The target was a SiaC family regulatory phosphoprotein domain-containing protein from Rhodospirillales. Its site spanned helices and adjoining loops, with aromatic and methionine side chains beside a strongly acidic stretch.

Target sequence: MEPIKLAGTSSHPEIDFDFDANRFFIGGYSYPENVKTFYDPVIDPLNQHLRGLSGATIEFRFAFNYFHSSTAQVLYSLFDRLDNCADAGNTVSIIWLHQADDEDMQEMGADFGDDLDHASFVTQVIEED

Starting minibinder, 65 residues: SKTAYSPEFERLLRMMAAVEAHPRDRAGVAALRAALEELYETTTSGRDKRRVRRLQAILRKLLAQ

The predicted pose of the binder on its target:
């Protein structure tokens, strides 16, 4: 499957989905005018890919600076799908990256992680290099 | 339920979207802040508490911009 790479803007996140390596990244700012129009083209292929996996190792990294509540709803659904992927016999690692002084972003990530039953989750401070 | 939002939380989401569109509406911000605190104190669901905390964190970040 061809990778999906989108540059981040002031209102849309950076996307870097490497399906062959099972390494996925979303980060930056997320308050698109229409959340479905932005996310469906990247989430739909991701969901198809995850459904076909067994015995795989998956790394998903998040590095948001800010997002609106509509993005949080996308993230609820995505975390649930990642957890179902882990339940289906895959090793799923979720890394929630945040700035050292961004306690609110750290808290939001930890709250998403508390809903997981099968995937592993850690918060991590962003290293500049 | 794990996948369904209560009518109370759905109302909070609508209020949050309105504040995100108009963050200088002081009455709207105050009403949202109070409604978030009320649900946080009255709910018995740990998931609902985390959902409210997340909206409170987004609101703090929005207002700090």
């Amino acid at each position: 499957m061809e990778p999906i790479k989108l540059a981040g803007t002031s209102s849309h996140p950076e996307i870097d989905f490497d399906f062959d390596a099972n390494r996925f990244f979303i980060g930056g700012y997320s308050y698109p005018e229409n959340v479905k129009t932005f996310y469906d083209p990247v989430i739909d292929p991701l969901n198809q890919h995850l459904r076909g996996l067994s015995g795989a190792t998956i790394e998903f990294r998040f590095a948001f600076n800010y997002f609106h509540s509509s993005t949080a709803q996308v993230l609820y659904s995505l975390f649930d799908r990642l957890d179902n992927c882990a339940d289906a016999g895959n090793t799923v690692s979720i890394i929630w990256l945040h700035q050292a002084d961004d306690e609110d972003m750290q808290e939001m990530g930890a709250d998403f992680g508390d809903d997981l039953d099968h995937a592993s989750f850690v918060t991590q401070v962003i290293e500049e290099d | 339920s794990k996948t369904a939002y209560s009518p109370e939380f759905e109302r909070l989401l609508r209020m949050m979207a309105a504040v995100e569109a108009h963050p200088r509406d002081r009455a709207g911000v105050a009403a949202l802040r109070a409604a978030l605190e009320e649900l946080y104190e009255t709910t018995t669901s740990g998931r609902d508490k985390r959902r409210v905390r997340r909206l409170q964190a987004i609101l703090r970040k929005l207002l700090a911009q």

The binder's third helix laid basic and nonpolar side chains along the site, while its first helix reached target His68, Ser69 and Gln73. All structures and binding effects here were computed, and would need experiments to confirm them.

## Variant 1: E20G

Binder Glu20, in helix 1, lay against target His68 and Ser69 and hydrogen-bonded to the serine's backbone and side chain. With E20G, predicted affinity fell sharply, and the starting design was retained. No reliable bound arrangement emerged. Glycine probably cost both the hydrogen bonds and some helix stability.

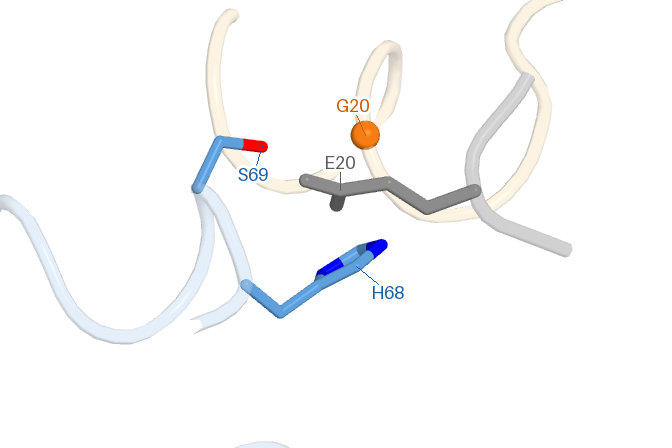
E20G beside target His68 and Ser69, with the old side chain gray, the new residue orange and the target's residues blue. Here and below, any dashes link polar atoms that lie close in one sampled model; some don't hold up in repeat predictions, and the text doesn't count them.

## Variant 2: T3N/S6T/D48E

Binder Thr3 and Ser6, in the opening loop, and Asp48, in helix 3, had no persistent target contacts. In the model, T3N/S6T/D48E looked like a better binder and became the best design so far. The new residues made no lasting contacts either, although binder Arg47 now rested against its salt-bridge partner, target Asp115. The benefit may have been indirect and could not be assigned to any one mutation.

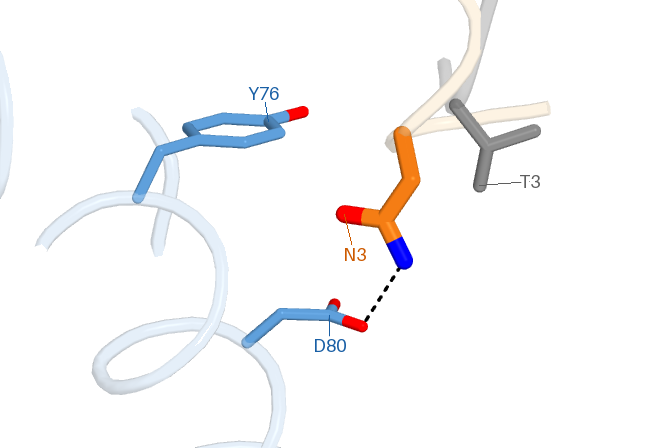
T3N with target Tyr76 and Asp80.

## Variant 3: R51Q/R53Y

In helix 3, binder Arg51 touched target Tyr76, and binder Arg53 lay along target Glu107 and paired with Asp111. Per the model, R51Q/R53Y probably impaired recognition severely, and it was dropped. The binder could not be placed with confidence. Removing positive charge near an acidic surface was a plausible cause, though the mutations were not separated.

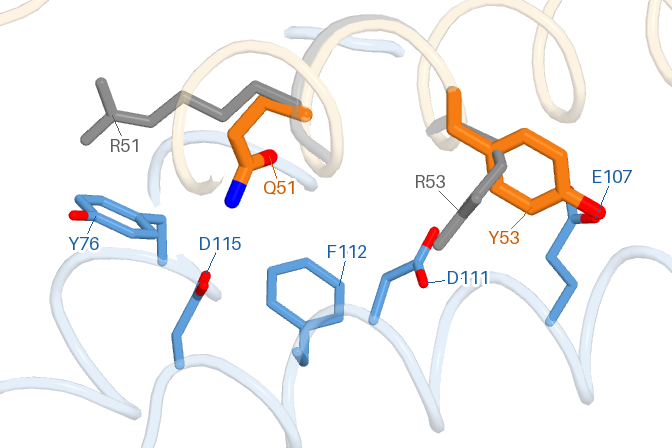
R51Q/R53Y overlaid on the earlier pose, with target Tyr76, Glu107 and Asp111.

## Variant 4: L13I

Binder Leu13, in helix 1, leaned on target Gln73. L13I was predicted to make the binder neither tighter nor looser, so leucine stayed. Isoleucine kept the same contact, suggesting that either branching pattern suited this spot.

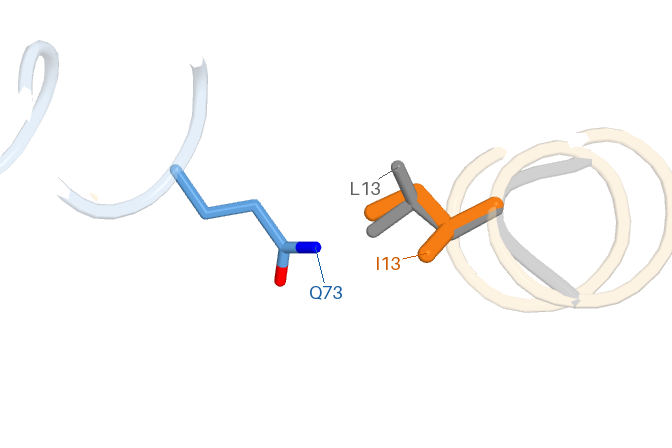
L13I beside target Gln73.

## Variant 5: E20A/R47Q

Binder Glu20 hydrogen-bonded to target Ser69, and binder Arg47, in helix 3, formed a salt bridge with target Asp115. Computed binding of E20A/R47Q was far weaker than that of the best design so far, and it was set aside. Its position on the target was uncertain. Alanine has no side-chain hydrogen-bond acceptor and glutamine no charge, so either loss could have contributed.

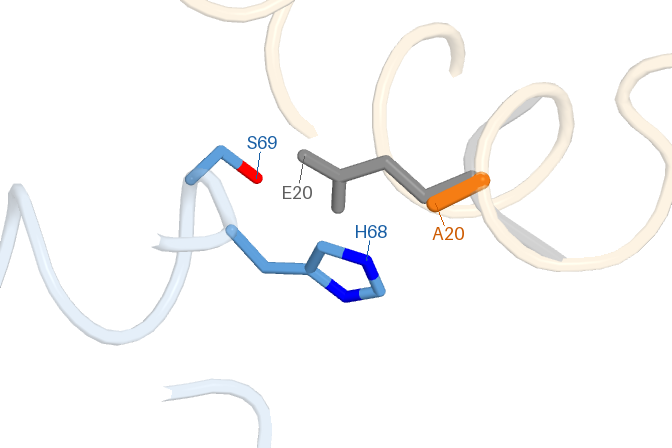
E20A overlaid on the earlier pose, with target His68 and Ser69.

## Variant 6: E20N/K61R

Binder Glu20, the partner of target Ser69, changed along with binder Lys61. This helix 3 lysine hydrogen-bonded to the backbone of target Asn65, paired with Asp102 and touched Tyr66, Asp104 and Met105. Carrying E20N/K61R, the binder was expected to attach much less firmly, and neither mutation was kept. No dependable complex resulted. Asparagine is shorter than glutamate and neutral, which might have sufficed to explain the loss, leaving arginine's effect unknown.

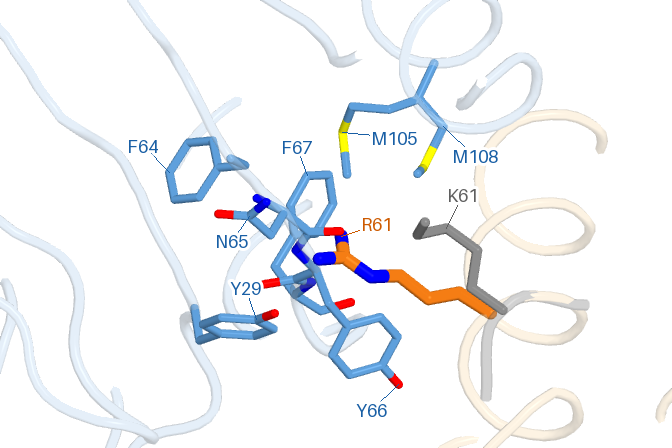
K61R overlaid on the earlier pose, with target residues including Asn65, Tyr66 and Met105.

## Variant 7: Y5F/R50P/I58D

Binder Tyr5, in the opening loop, touched target Gln73. In helix 3, binder Arg50 lay across target Asp111 and Asp114 and paired with Asp115, while binder Ile58 nestled against target Tyr66, Phe67 and Met108. For Y5F/R50P/I58D, predicted affinity fell steeply, and the variant was discarded. Its contacts could not be established. Proline may have disrupted the helix, and aspartate would have put a charge against a nonpolar patch.

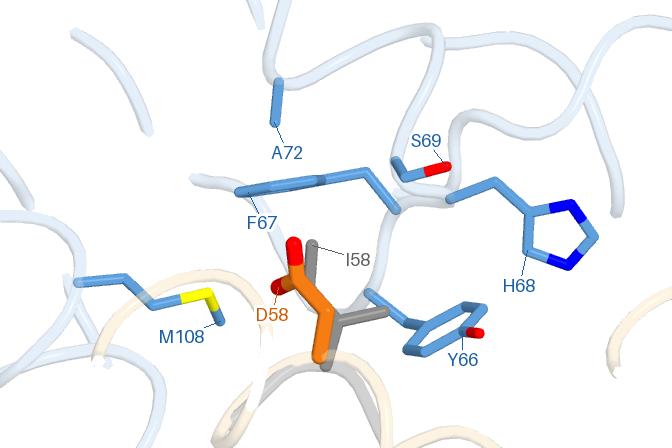
I58D overlaid on the earlier pose, with target Tyr66, Phe67 and Met108.

## Variant 8: E20L/I58L/L62G

Binder Glu20 bonded to target Ser69, binder Ile58 sat in the nonpolar patch, and binder Leu62, late in helix 3, touched target Tyr66. E20L/I58L/L62G looked like a much worse binder in the prediction and was not kept. No clear binding mode appeared. Leucine could not have replaced the glutamate's hydrogen bonds, and the other mutations may have loosened packing around target Tyr66.

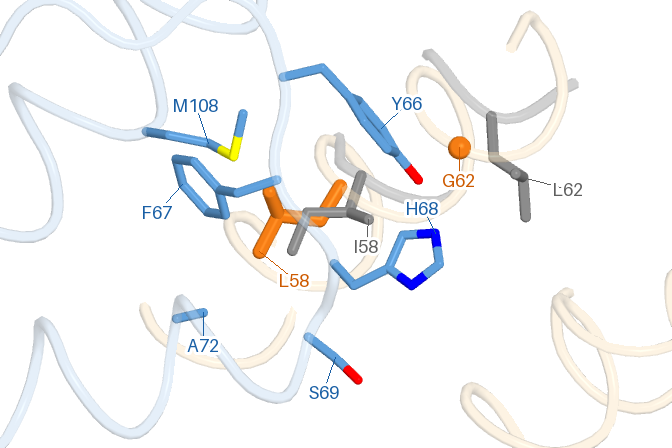
I58L/L62G overlaid on the earlier pose, with target Tyr66, Phe67 and Met108.

## Variant 9: R50M

Binder Arg50 contacted target Asp111 and Asp114 and formed a salt bridge with Asp115. According to the model, R50M probably impaired recognition greatly, so arginine stayed. Methionine still touched target Asp111 and Asp114 but lost the bridge, and a new one between binder Arg53 and target Glu107 did not compensate. Among these aspartates, positive charge seemed to matter more than a long side chain alone.

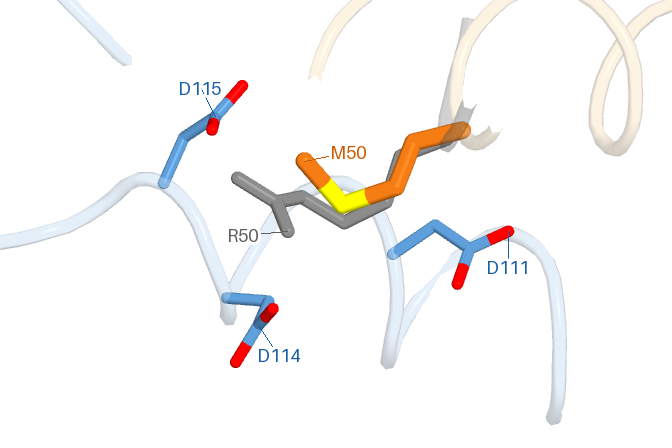
R50M with target Asp111, Asp114 and Asp115.

## Variant 10: N3T/E37A

Neither binder Asn3, in the opening loop, nor Glu37, in helix 2, touched the target consistently. N3T/E37A likely made the binder tighter, by the model's estimate, and became the best design so far. The restored Thr3 grazed target Ser77 and Asp80, while binder Ala37 had no stable contact. So light a touch hardly explained the gain. Removing a negative charge may have eased approach to the acidic site, but neither mutation was tested alone.

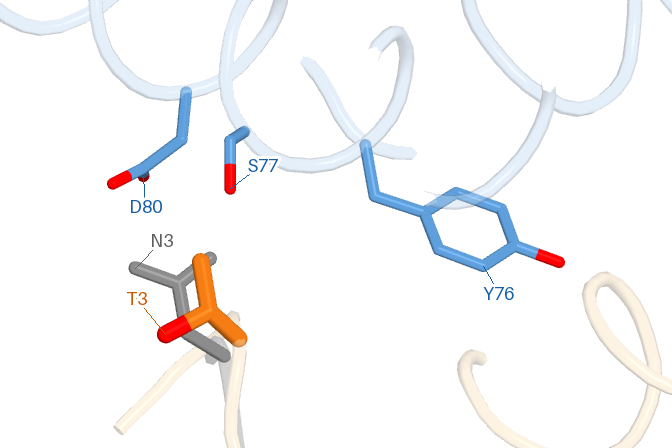
N3T with target Tyr76, Ser77 and Asp80.

## Variant 11: R53P/L55N/R60H

In helix 3, binder Arg53 paired with target Asp111, binder Leu55 brushed target Ser69, and binder Arg60 formed salt bridges with target Asp104 and Glu107. Modelled binding of R53P/L55N/R60H was much weaker than that of the best design so far, which stayed in place. The variant had no trustworthy placement. A mid-helix proline, lost positive charges and the replacement of a nonpolar leucine were all possible causes.

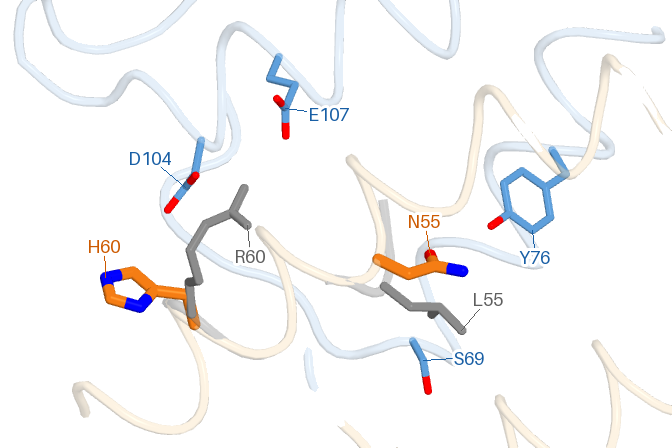
L55N/R60H overlaid on the earlier pose, with target Ser69, Tyr76, Asp104 and Glu107.

## Variant 12: Y5F/E20R/L62F

Binder Tyr5 touched target Gln73 and Tyr76, binder Glu20 bonded to target Ser69, and binder Leu62 met target Tyr66. With Y5F/E20R/L62F, the binder was predicted to attach far less firmly, and the mutations were dropped. The bound geometry remained unresolved. Arginine donates hydrogen bonds where glutamate accepts them, a likely mismatch with the serine's backbone NH. The phenylalanines could not be judged separately.

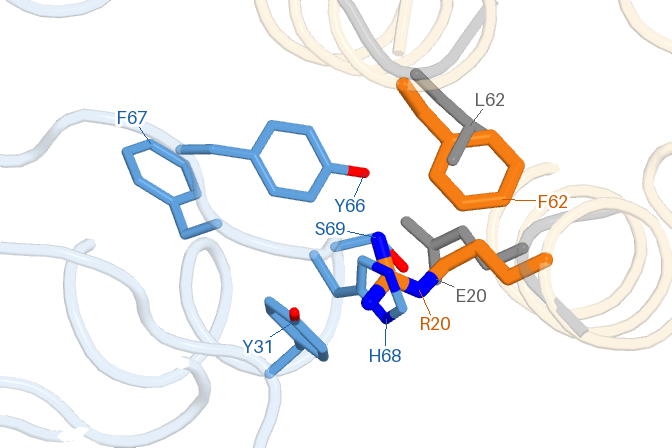
E20R/L62F overlaid on the earlier pose, with target Tyr66, His68 and Ser69.

## Variant 13: E20D

E20D shortened binder Glu20, which engaged target His68 and Ser69, by one methylene while keeping its charge. Computed affinity dropped markedly, and glutamate was retained. Aspartate hydrogen-bonded to target Ser69 and Ser70, but the binder shifted. Binder Phe9 gained contact with target Gln73, and binder Glu10 and Leu13 with target Lys36. Meanwhile, binder Arg47 lost target Asp115, and binder Arg50 left target Asp111. The shorter reach apparently satisfied the serines at the expense of helix 3.

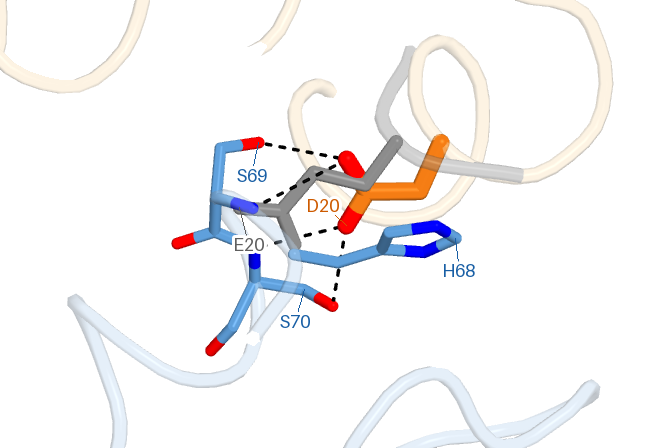
E20D with target His68, Ser69 and Ser70, the earlier binder overlaid on the variant's pose.

## Variant 14: E20Q

E20Q kept the length of binder Glu20 but swapped the carboxylate facing target Ser69 for an amide. The variant looked like a far worse binder in the model and was not adopted. No convincing complex formed. Together with E20D, this suggested that the position needed both glutamate's charge and its reach.

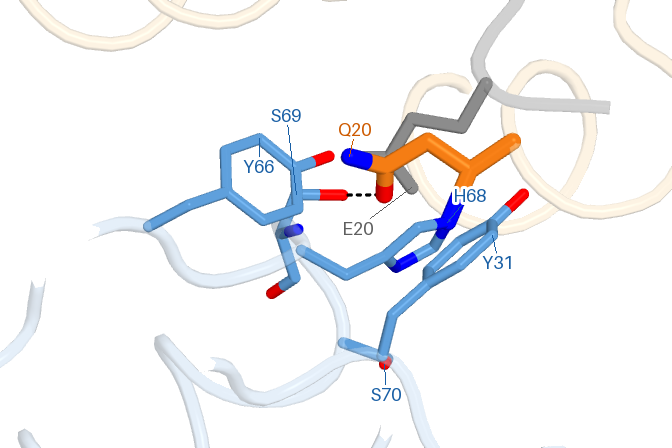
E20Q with target residues including His68, Ser69 and Ser70.

## Variant 15: A57K/Q65Y

Binder Ala57, in helix 3, sat against target Asp104 and Met108, and the binder's terminal Gln65 skimmed target Tyr66. Per the model, A57K/Q65Y probably harmed recognition badly, and it was discarded. Lys57 kept alanine's contacts and added a salt bridge to target Glu107, while binder Tyr65 grazed target Tyr29. However, binder Arg53 and Arg60 lost their interactions with target Glu107, and binder Ile58 lost target Tyr66. Lysine may have crowded its neighbours, although the tyrosine's share was unknown.

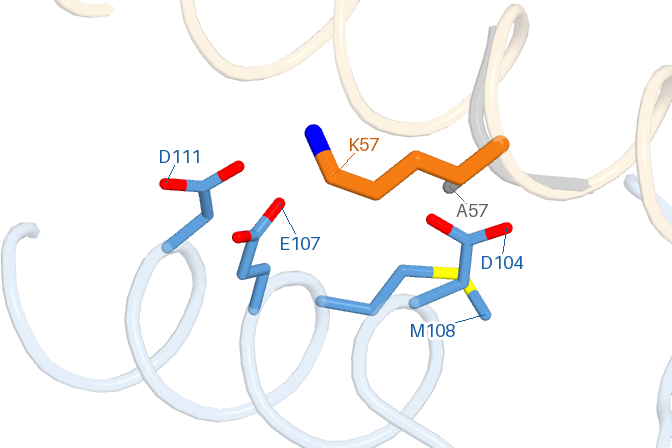
A57K with target Asp104, Glu107, Met108 and Asp111.

## Variant 16: R54I

Binder Arg54, midway along helix 3, lay against target Tyr76, Met108, Asp111 and Phe112. It also hydrogen-bonded to Tyr76 and the Asp111 backbone and paired with Asp115. R54I was predicted to make the binder tighter and became the best design so far. Isoleucine gave up the polar bonds and Tyr76 but stayed against the target's Met108, Asp111 and Phe112, and binder Arg53 settled onto target Asp111. A compact hydrocarbon probably suited the methionine and phenylalanine better than a flexible, charged group that had to shed water.

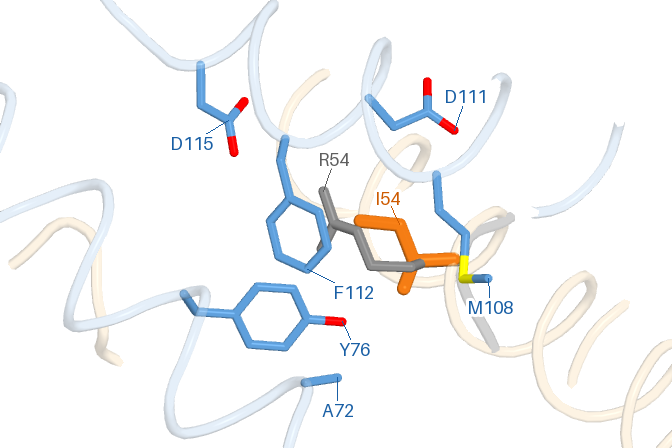
R54I with target Tyr76, Met108, Asp111 and Phe112.

## Variant 17: R26K/E48T/Q65R

Binder Arg26, in helix 2, and Glu48, in helix 3, had no regular target contact, and binder Gln65 only brushed target Tyr66. Predicted binding of R26K/E48T/Q65R was on par with that of the best design so far, so it was not carried forward. Arg65 rested against target Tyr66, while binder Lys26 and Thr48 remained unengaged. These peripheral positions seemed tolerant, though opposing effects could have cancelled.

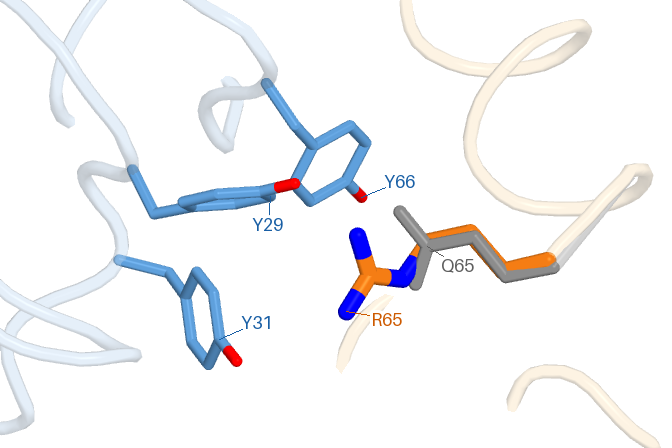
Q65R with target Tyr29, Tyr31 and Tyr66.

## The resulting design

The overall best was variant 16, which carried S6T/E37A/D48E/R54I relative to the start and was predicted to bind far better, with a confidently modelled interface.

Final sequence: SKTAYTPEFERLLRMMAAVEAHPRDRAGVAALRAALAELYETTTSGREKRRVRILQAILRKLLAQ

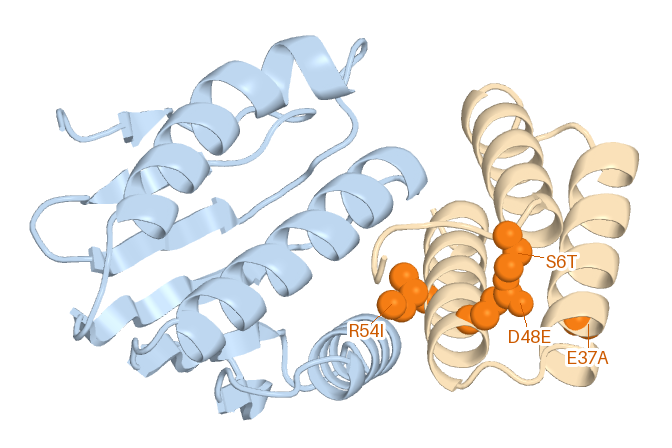
The whole final complex, with the target pale blue, the binder pale orange and side chains that differ from the start as orange spheres.

The predictions favored a glutamate at binder position 20, hydrogen-bonded to target Ser69. Along helix 3, they favored a nonpolar centre of Ile54, Ala57, Ile58 and Leu62, covering target Tyr66, Phe67, Met108 and Phe112. Around it, binder Arg47, Arg50, Arg53, Arg60 and Lys61 met the target's acids from Asp102 to Asp115. Single mutations supported the preferences at binder positions 20, 50 and 54; the rest were inferred from contacts and combined mutations.

The predictions argued against shortening or neutralizing binder Glu20, or removing the charge of binder Arg50. Less directly, they disfavored proline in helix 3, bulk at position 57 and an acid at position 58. Overall, they favored positive charge facing the target's acids and compact nonpolar side chains over its methionine and aromatic rings, even where that meant giving up a salt bridge.